Designing a minibinder against a MipA/OmpV family protein

The target, a MipA/OmpV family protein from Rhodobacterales: MTSNQTVGALCTLAIFAPTSAFADGPQANGQWVAGALLGYSRDIYEGEGGKLSGVPYLSYSTGRLSIGFEGITYRAYQSDAFKVALVLAPGASPDFPDDNPIFAGLDRGTAIDVGGTISFSFDRFYLSGAVLHDISSEHEGYQIETKIGAVVQTDPFTIDAGIGARYRDAKLSNFLIGVAAAEANTNRAAYDAGSTVEPFLSVSITMPLSEKTSLTGGFEYSLLSQEIRDSPLVGRDSSYGIGVGIIHRF

The starting binder, 65 residues long: MKKEKDEEKEEMEEYRYGLKPDIKIMREFLAILKKTGLFTPKKIKKKAKAFELMLEILEKFLEEQ

Predicted starting complex, target first:
């Protein structure tokens, strides 16, 4: 399931989405997954360097419902090749550098999104899509993500690699990288972005350590379109993250 | 389709009445995350606050079913 990609701007949690969705169909009793993750990532904003982070992880799944850091999902339909889910998840959450005058006085919260995902699997390959819309009034925009990937089993590893793109409408794009006229000053010019596209590449590798414990690692790399790079808030051409983690299924 | 819809309704009722202890555990975890400073970035704490609101939305939705 690709819901973890829609909630994570930081790659640490997104690339480590645990395999709590490994179980097919409803579960009679719930399953907890707990873990610890360590990651290094670099976001897009001017003057921002790479950041090391470590976080505990916890998720719970029962029946068609999953509750975890990446959000709350409900698997509305599932067959061997085709899945549809509803999603309620944290959305965009700009994290501006504290000590850079370019960002002084900008204060943007964390959106909450509702939406859906769809995926189609054939052999080792999959095609997925997601649409998420802000219901929190932070930006009132939306994102569409598409991804094509492959899952390869090569004992003892499971490798998931893919490429995709994120489309964001103008409202969401401006929430992330825009500067309203009232927000402009001598340190940052007004900037009105149109819709934006962000291509990305992801790779994750999972290795079982025991029947219930796995080691996971991952990498994501995103390219910024010209509309993003032209923002006075943006100082990079790309963003990336890399991380490792250990998860235990109860 | 009718069989699948009946199963979804039964499953939703199990969520309504059975999830309370699990949501409580998740809330306790989120409370710990909000208090921990050294290894929990600001962005993760903001996400934990958003997730608490999402849990409230879920509980409210389930009560109204």

The site lies mostly on the target's strands. The binder's first helix crosses a largely nonpolar surface formed by target Trp32, Pro56, Leu58, Tyr60, Leu65 and Ile67. After a short loop, its second helix runs from target Asp95 and Asp98 toward Ile72, Leu88, Pro90 and Ile112. Every structure and binding effect described here is a computed prediction, not a measurement. Each candidate is built on the best design so far and compared with it, and swaps always refer to the binder.

The first candidate, E11I + Y15R + F51I, has far lower predicted affinity. Binder Glu11 originally forms a salt bridge with target Arg64, Tyr15 hydrogen-bonds to the nearby target backbone, and Phe51 lies over target Gly68 and Gly71. The swaps remove an acid, put a positive charge near that arginine and take away a flat ring. No reliable pose emerges, and the damage cannot be assigned to one swap.

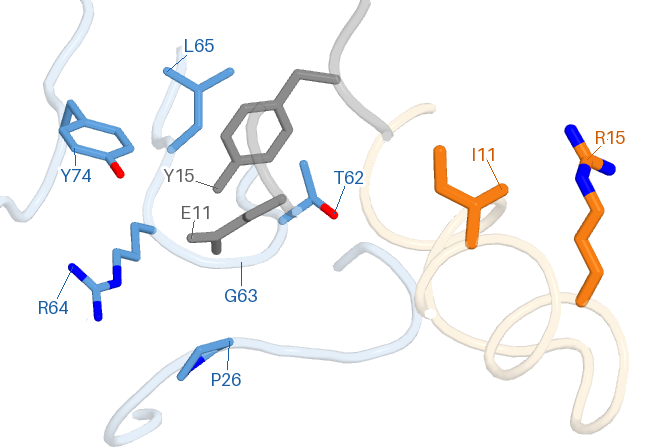
Y15R and E11I overlaid on the earlier pose near target Thr62, Arg64, Leu65 and Tyr74, with old side chains gray, new ones orange and target residues blue. Each close-up shows one of several predicted models, with close polar atoms joined by dashes; some don't hold up in repeat predictions, and the text doesn't count them.

With G18E + L53R + M54V, predicted affinity is higher. Binder Val54 keeps methionine's contacts with target Ile72, Leu88, Ala89, Pro90 and Ile112, giving up only Gly71. Binder Arg53 still meets target Ile112, while Glu18 has no consistent partner. Binder Leu30 and Ile44 gain contact with target Phe69, though some hydrogen bonds near target Arg64 disappear. The compact valine may let the helix settle better, but its effect is not isolated. All three swaps carry forward.

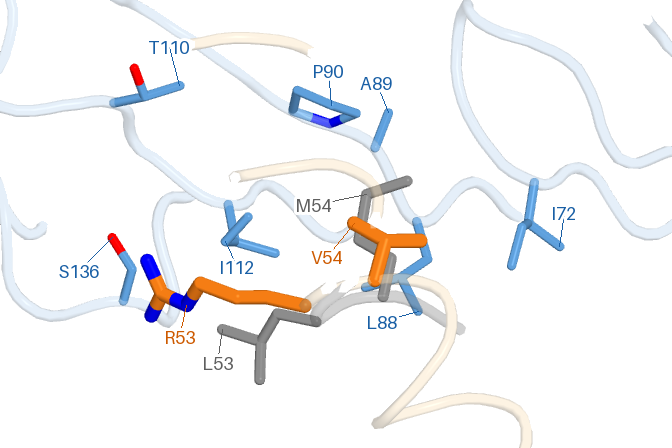
M54V and L53R beside target Ile72, Leu88, Pro90 and Ile112.

L58F also raises predicted affinity. The binder's leucine touches target Ile72, and phenylalanine reaches Leu65 as well. The larger ring probably covers more of this nonpolar patch, and it stays in the design.

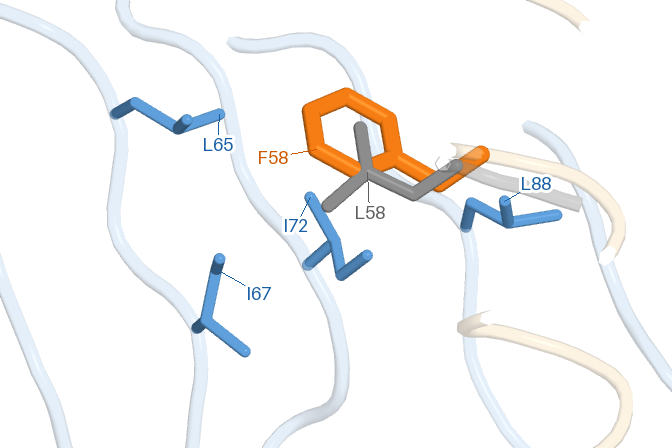
L58F among target Leu65, Ile67, Ile72 and Leu88.

For K42R + I44D + F51Y, predicted affinity is far lower. Beforehand, binder Lys42 pairs with target Asp95 and Asp98, Ile44 touches target Val55, and Phe51 covers target Gly68, Gly71 and Pro90. Arginine preserves the charge, while the other swaps add polar groups at nonpolar contacts. Without a trustworthy pose, their effects cannot be separated.

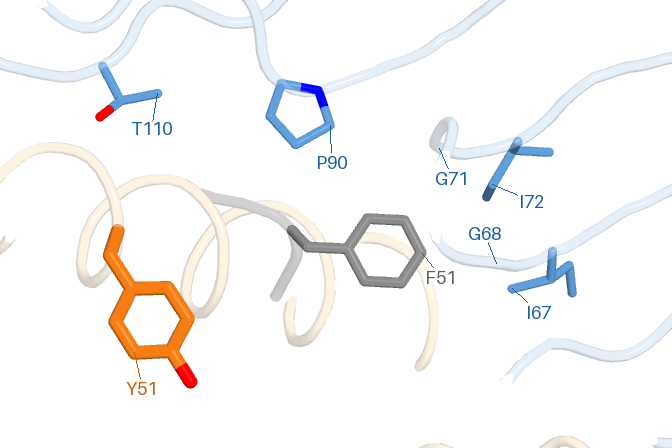
F51Y overlaid on the earlier pose near target Gly68, Gly71 and Pro90.

M12W + L19F + F51R sends predicted affinity far lower too. Bulkier rings replace binder Met12, against target Tyr74, and Leu19, against target Tyr60 and Leu65, and the complex is no longer modelled with confidence. Isoleucine, tyrosine and arginine at binder position 51 have each accompanied such a collapse. Glycines leave a flat surface that may especially suit phenylalanine, although other swaps were present each time.

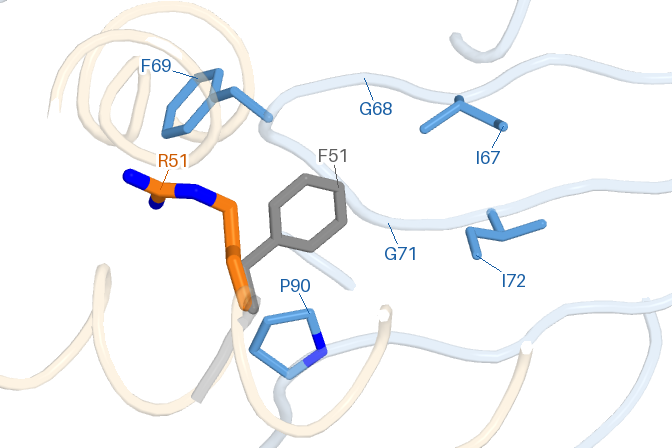
F51R near target Gly68, Phe69, Gly71 and Pro90.

Y15F + M26E + R53M gives much lower predicted affinity, again with an uncertain pose. Binder position 15 loses the hydroxyl available for bonding to the target backbone, and position 53 loses its charge beside target Ile112. Binder Met26, which rests against target Leu58, Ser59 and Ile67, becomes an acid. Burying that charge is a plausible cost.

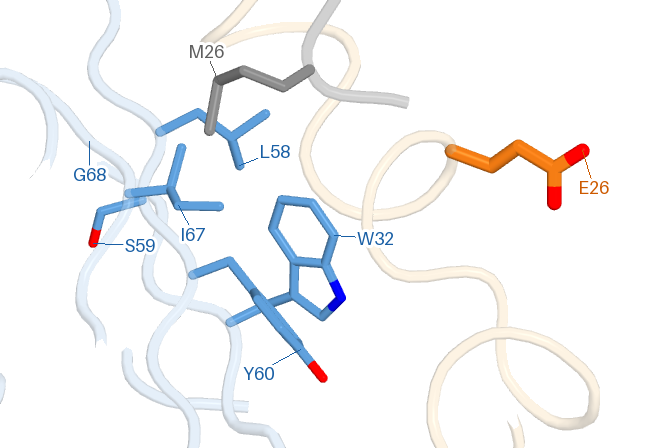
M26E overlaid on the earlier pose near target Leu58, Ser59 and Ile67.

After the single swap I23V, predicted affinity is far lower. Both isoleucine and valine only graze target Ile67. Binder Phe29 exchanges target Tyr57 for Phe69, and contacts are even gained elsewhere, so the interface does not explain a drop this large.

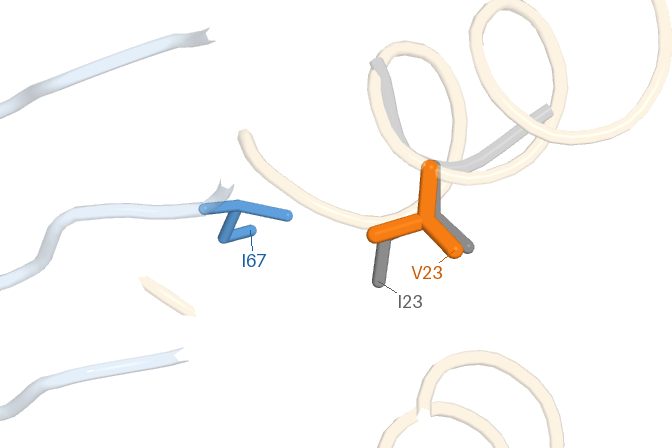
I23V beside target Ile67.

Predicted affinity for M26N + K42R is much lower. Binder position 42 stays positive, but a short amide replaces the long methionine against target Leu58 and Ile67. Asparagine may leave that space poorly filled, though there is no dependable pose to check.

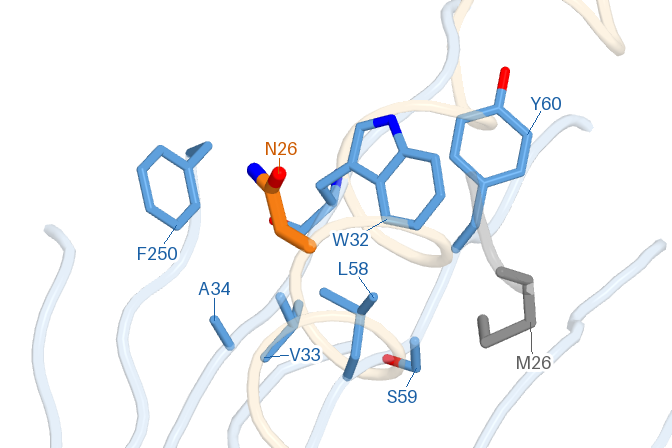
M26N overlaid on the earlier pose near target Trp32, Leu58, Ser59 and Tyr60.

I25T lowers predicted affinity. Threonine still touches target Trp32 but probably offers the ring less nonpolar surface than isoleucine does. Binder Phe29 also shifts from target Pro56 and Tyr57 to Phe69, and Phe51 loses target Gly71.

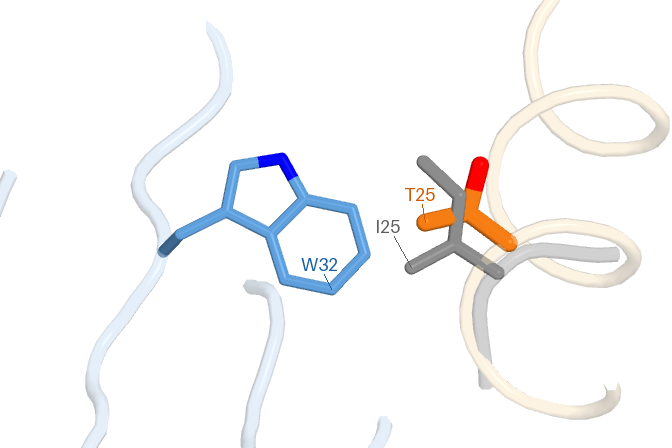
I25T against target Trp32.

P41S + K42R + K47H brings higher predicted affinity. In the binder's loop, serine hydrogen-bonds to target Ser53, which proline simply touched. Binder Arg42 keeps the salt bridges to target Asp95 and Asp98 and adds a bond to the Phe96 backbone, despite sitting near the positive target Lys51. Where binder Lys47 only brushed target Pro90, histidine contacts Leu13, Phe69 and Pro90 and bonds to the Phe69 backbone, probably because it offers both a ring and polar nitrogens. All three are kept. Arg42 is thus acceptable here, which points toward its companion swaps in the earlier losses.

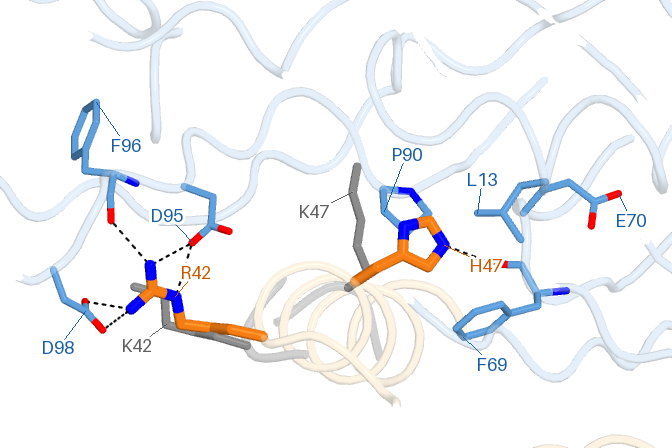
K47H and K42R with target Leu13, Phe69, Pro90, Asp95, Phe96 and Asp98.

With I23K, predicted affinity falls. Lysine loses the faint contact with target Ile67, and binder Met12 leaves target Tyr74, although binder Glu18 and Leu19 gain contacts. Since valine also costs predicted affinity here, Ile23 may help support the binder's own structure, but the contacts do not settle it.

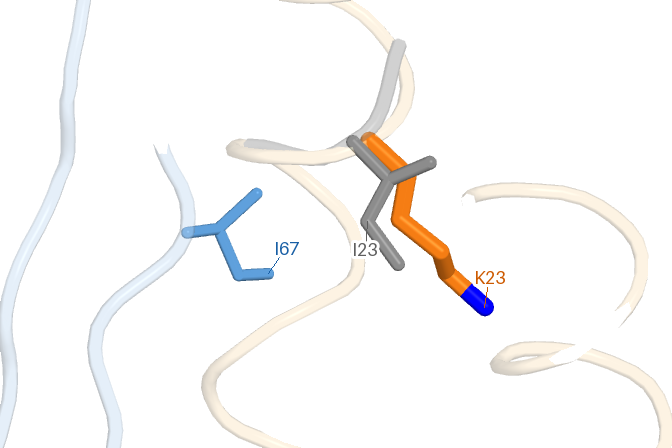
I23K near target Ile67.

E8D leaves predicted affinity about the same. Binder Glu8 pairs with target Arg64 in the starting design, but by now neither acid has a lasting partner, so side-chain length probably matters little. Glu8 stays.

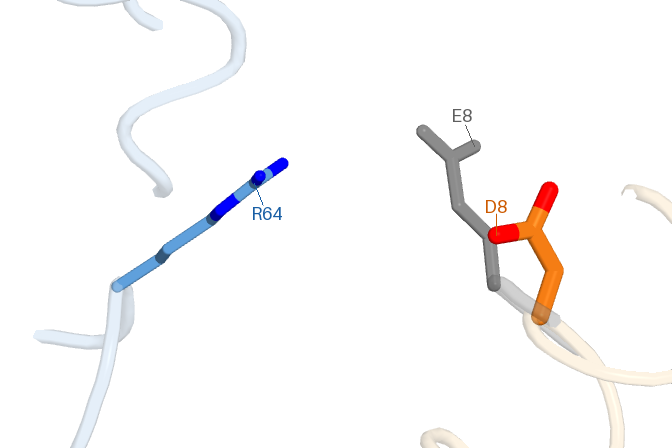
E8D near target Arg64.

Predicted affinity is lower for L55F. The binder's leucine scarcely reaches target Ile67 and Ile72, while phenylalanine presses against both. Farther away, binder Tyr15 gains target Tyr74 and His47 loses target Leu13. The ring may nudge the helix out of its preferred position, so added contact need not help.

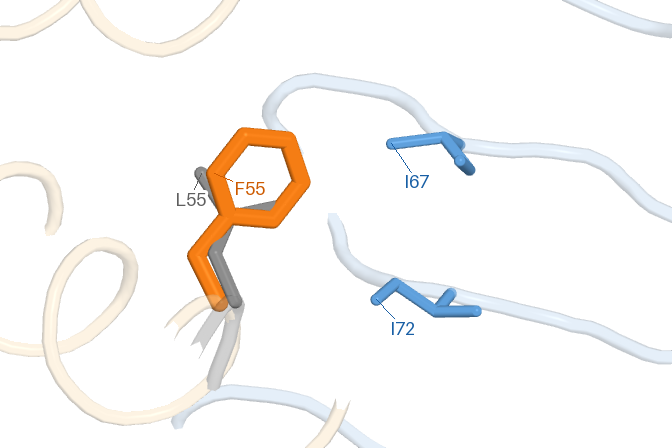
L55F beside target Ile67 and Ile72.

L30M + I57D lowers predicted affinity as well. Binder Met30 keeps leucine's contact with target Phe69, but Asp57 loses isoleucine's hold on target Leu88, a poor partner for a charge. Binder Phe29 and Leu33 also lose target Phe69, so either swap could contribute.

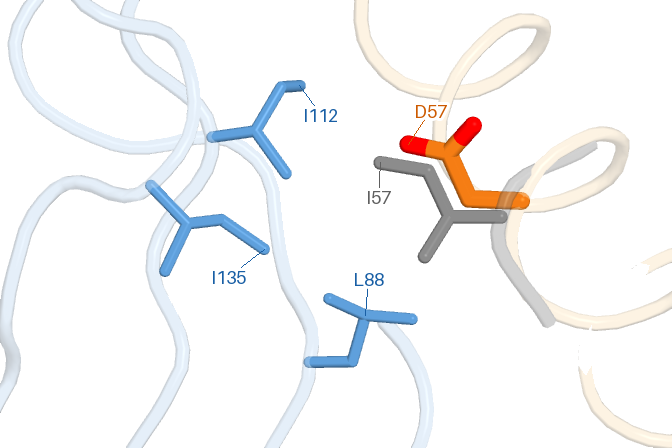
I57D near target Leu88, Ile112 and Ile135.

For L30F + I57F + F58M, predicted affinity is again lower. Binder Phe30 adds target Leu58 to its Phe69 contact, Phe57 moves from target Leu88 to Ile112, and Met58 keeps target Leu65 and Ile72 but loses Ile67. Both replacements for binder Ile57 give up target Leu88, which suggests that shape matters alongside nonpolar character, though neither is tested alone.

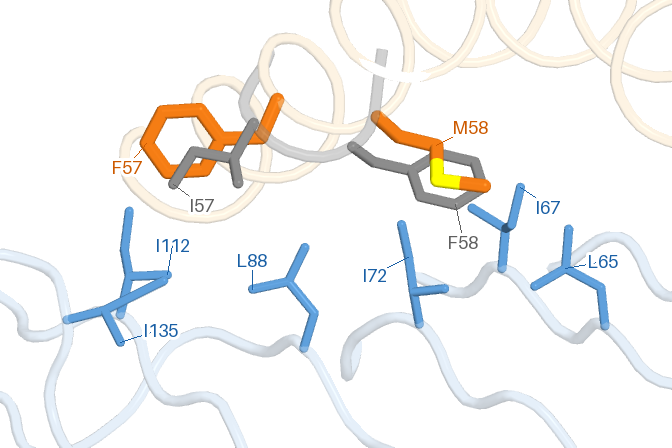
F58M and I57F among target Leu65, Ile67, Ile72, Leu88 and Ile112.

D22A + I44D yields higher predicted affinity. Binder Ala22 gives up aspartate's hydrogen bond to target Tyr60 but stays against Trp32 and Tyr60, removing a charge from an aromatic patch. Binder Asp44 still touches target Val55 and trades isoleucine's Phe69 contact for hydrogen bonds to Thr12 and Ser53. Those partners may offset the cost of the new charge. Both swaps carry forward. The earlier loss involving Asp44 may therefore reflect F51Y or the different surrounding residues.

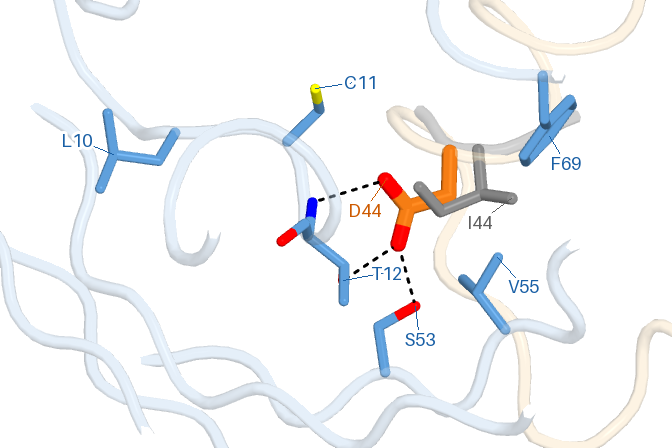
I44D with target Thr12, Ser53, Val55 and Phe69.

F39I makes little difference to predicted affinity. The binder's backbone hydrogen bond with target Gly54 gives way to side-chain contact with Val55, while binder Leu33 and Lys43 lose target Phe69 and Leu10. The changes may roughly balance, and Phe39 is retained.

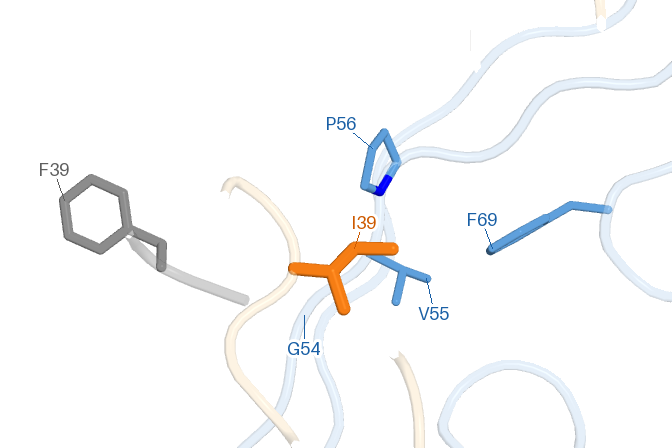
F39I near target Gly54, Val55 and Pro56, with the old binder overlaid on the new pose.

With Y15F + M26Q + L33A, predicted affinity is essentially unchanged. Binder Phe15 keeps target Leu65 but loses Thr62, and Ala33 loses target Phe69 and hardly reaches Pro56, which binder Leu38 and Phe39 now cover. Binder Gln26 lies against target Leu58 and Ile67 and hydrogen-bonds to their backbones. Being uncharged and longer than asparagine may explain why it is tolerated when the Glu26 and Asn26 candidates fare so badly. These swaps are not adopted.

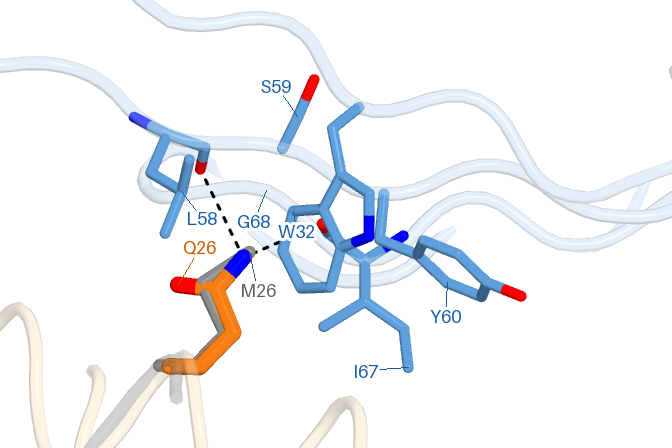
M26Q with target Leu58, Ser59 and Ile67.

The best design overall carries G18E + D22A + P41S + K42R + I44D + K47H + L53R + M54V + L58F. Its predicted affinity is far higher than that of the starting binder, and its interface is modelled with confidence.

The final sequence: MKKEKDEEKEEMEEYRYELKPAIKIMREFLAILKKTGLFTSRKDKKHAKAFERVLEIFEKFLEEQ

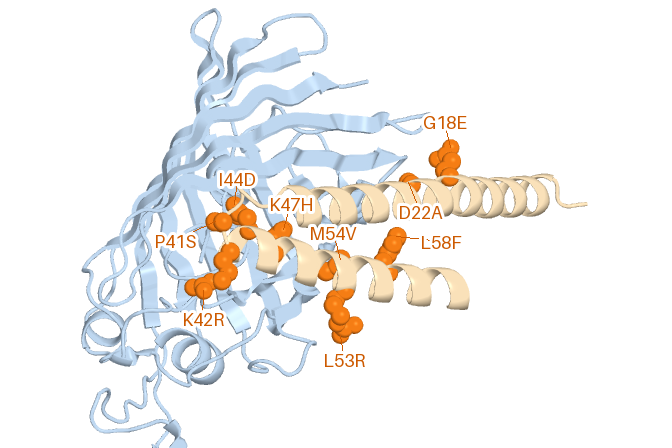
The whole final complex, with the target pale blue, the binder pale orange and side chains that differ from the start as orange spheres.

Along the binder's first helix, the predictions favor nonpolar coverage: Leu19 against target Tyr60 and Leu65, Ala22 and Ile25 against target Trp32, and Phe29 and Leu30 around target Phe69. Binder position 26 appears to need a long, uncharged side chain, and Glu18 supplies hydrogen bonds to target Tyr60 and Thr62.

At the binder's loop and the start of its second helix, the predictions favor polar groups with specific partners: Ser41 and Asp44 for target Ser53 and Thr12, a positive residue at 42 for target Asp95 and Asp98, and His47 beside target Phe69. Beyond that, they favor binder Phe51 over target Gly68 and Gly71, compact Val54 and Ile57 against target Leu88, and Phe58 across target Leu65, Ile67 and Ile72. Single swaps argue against replacing binder Ile23, putting a small polar residue at 25 or adding a ring at 55. Less directly, combined swaps warn against replacing binder Phe51, placing an acid or short amide at 26, or losing the contact between binder position 57 and target Leu88.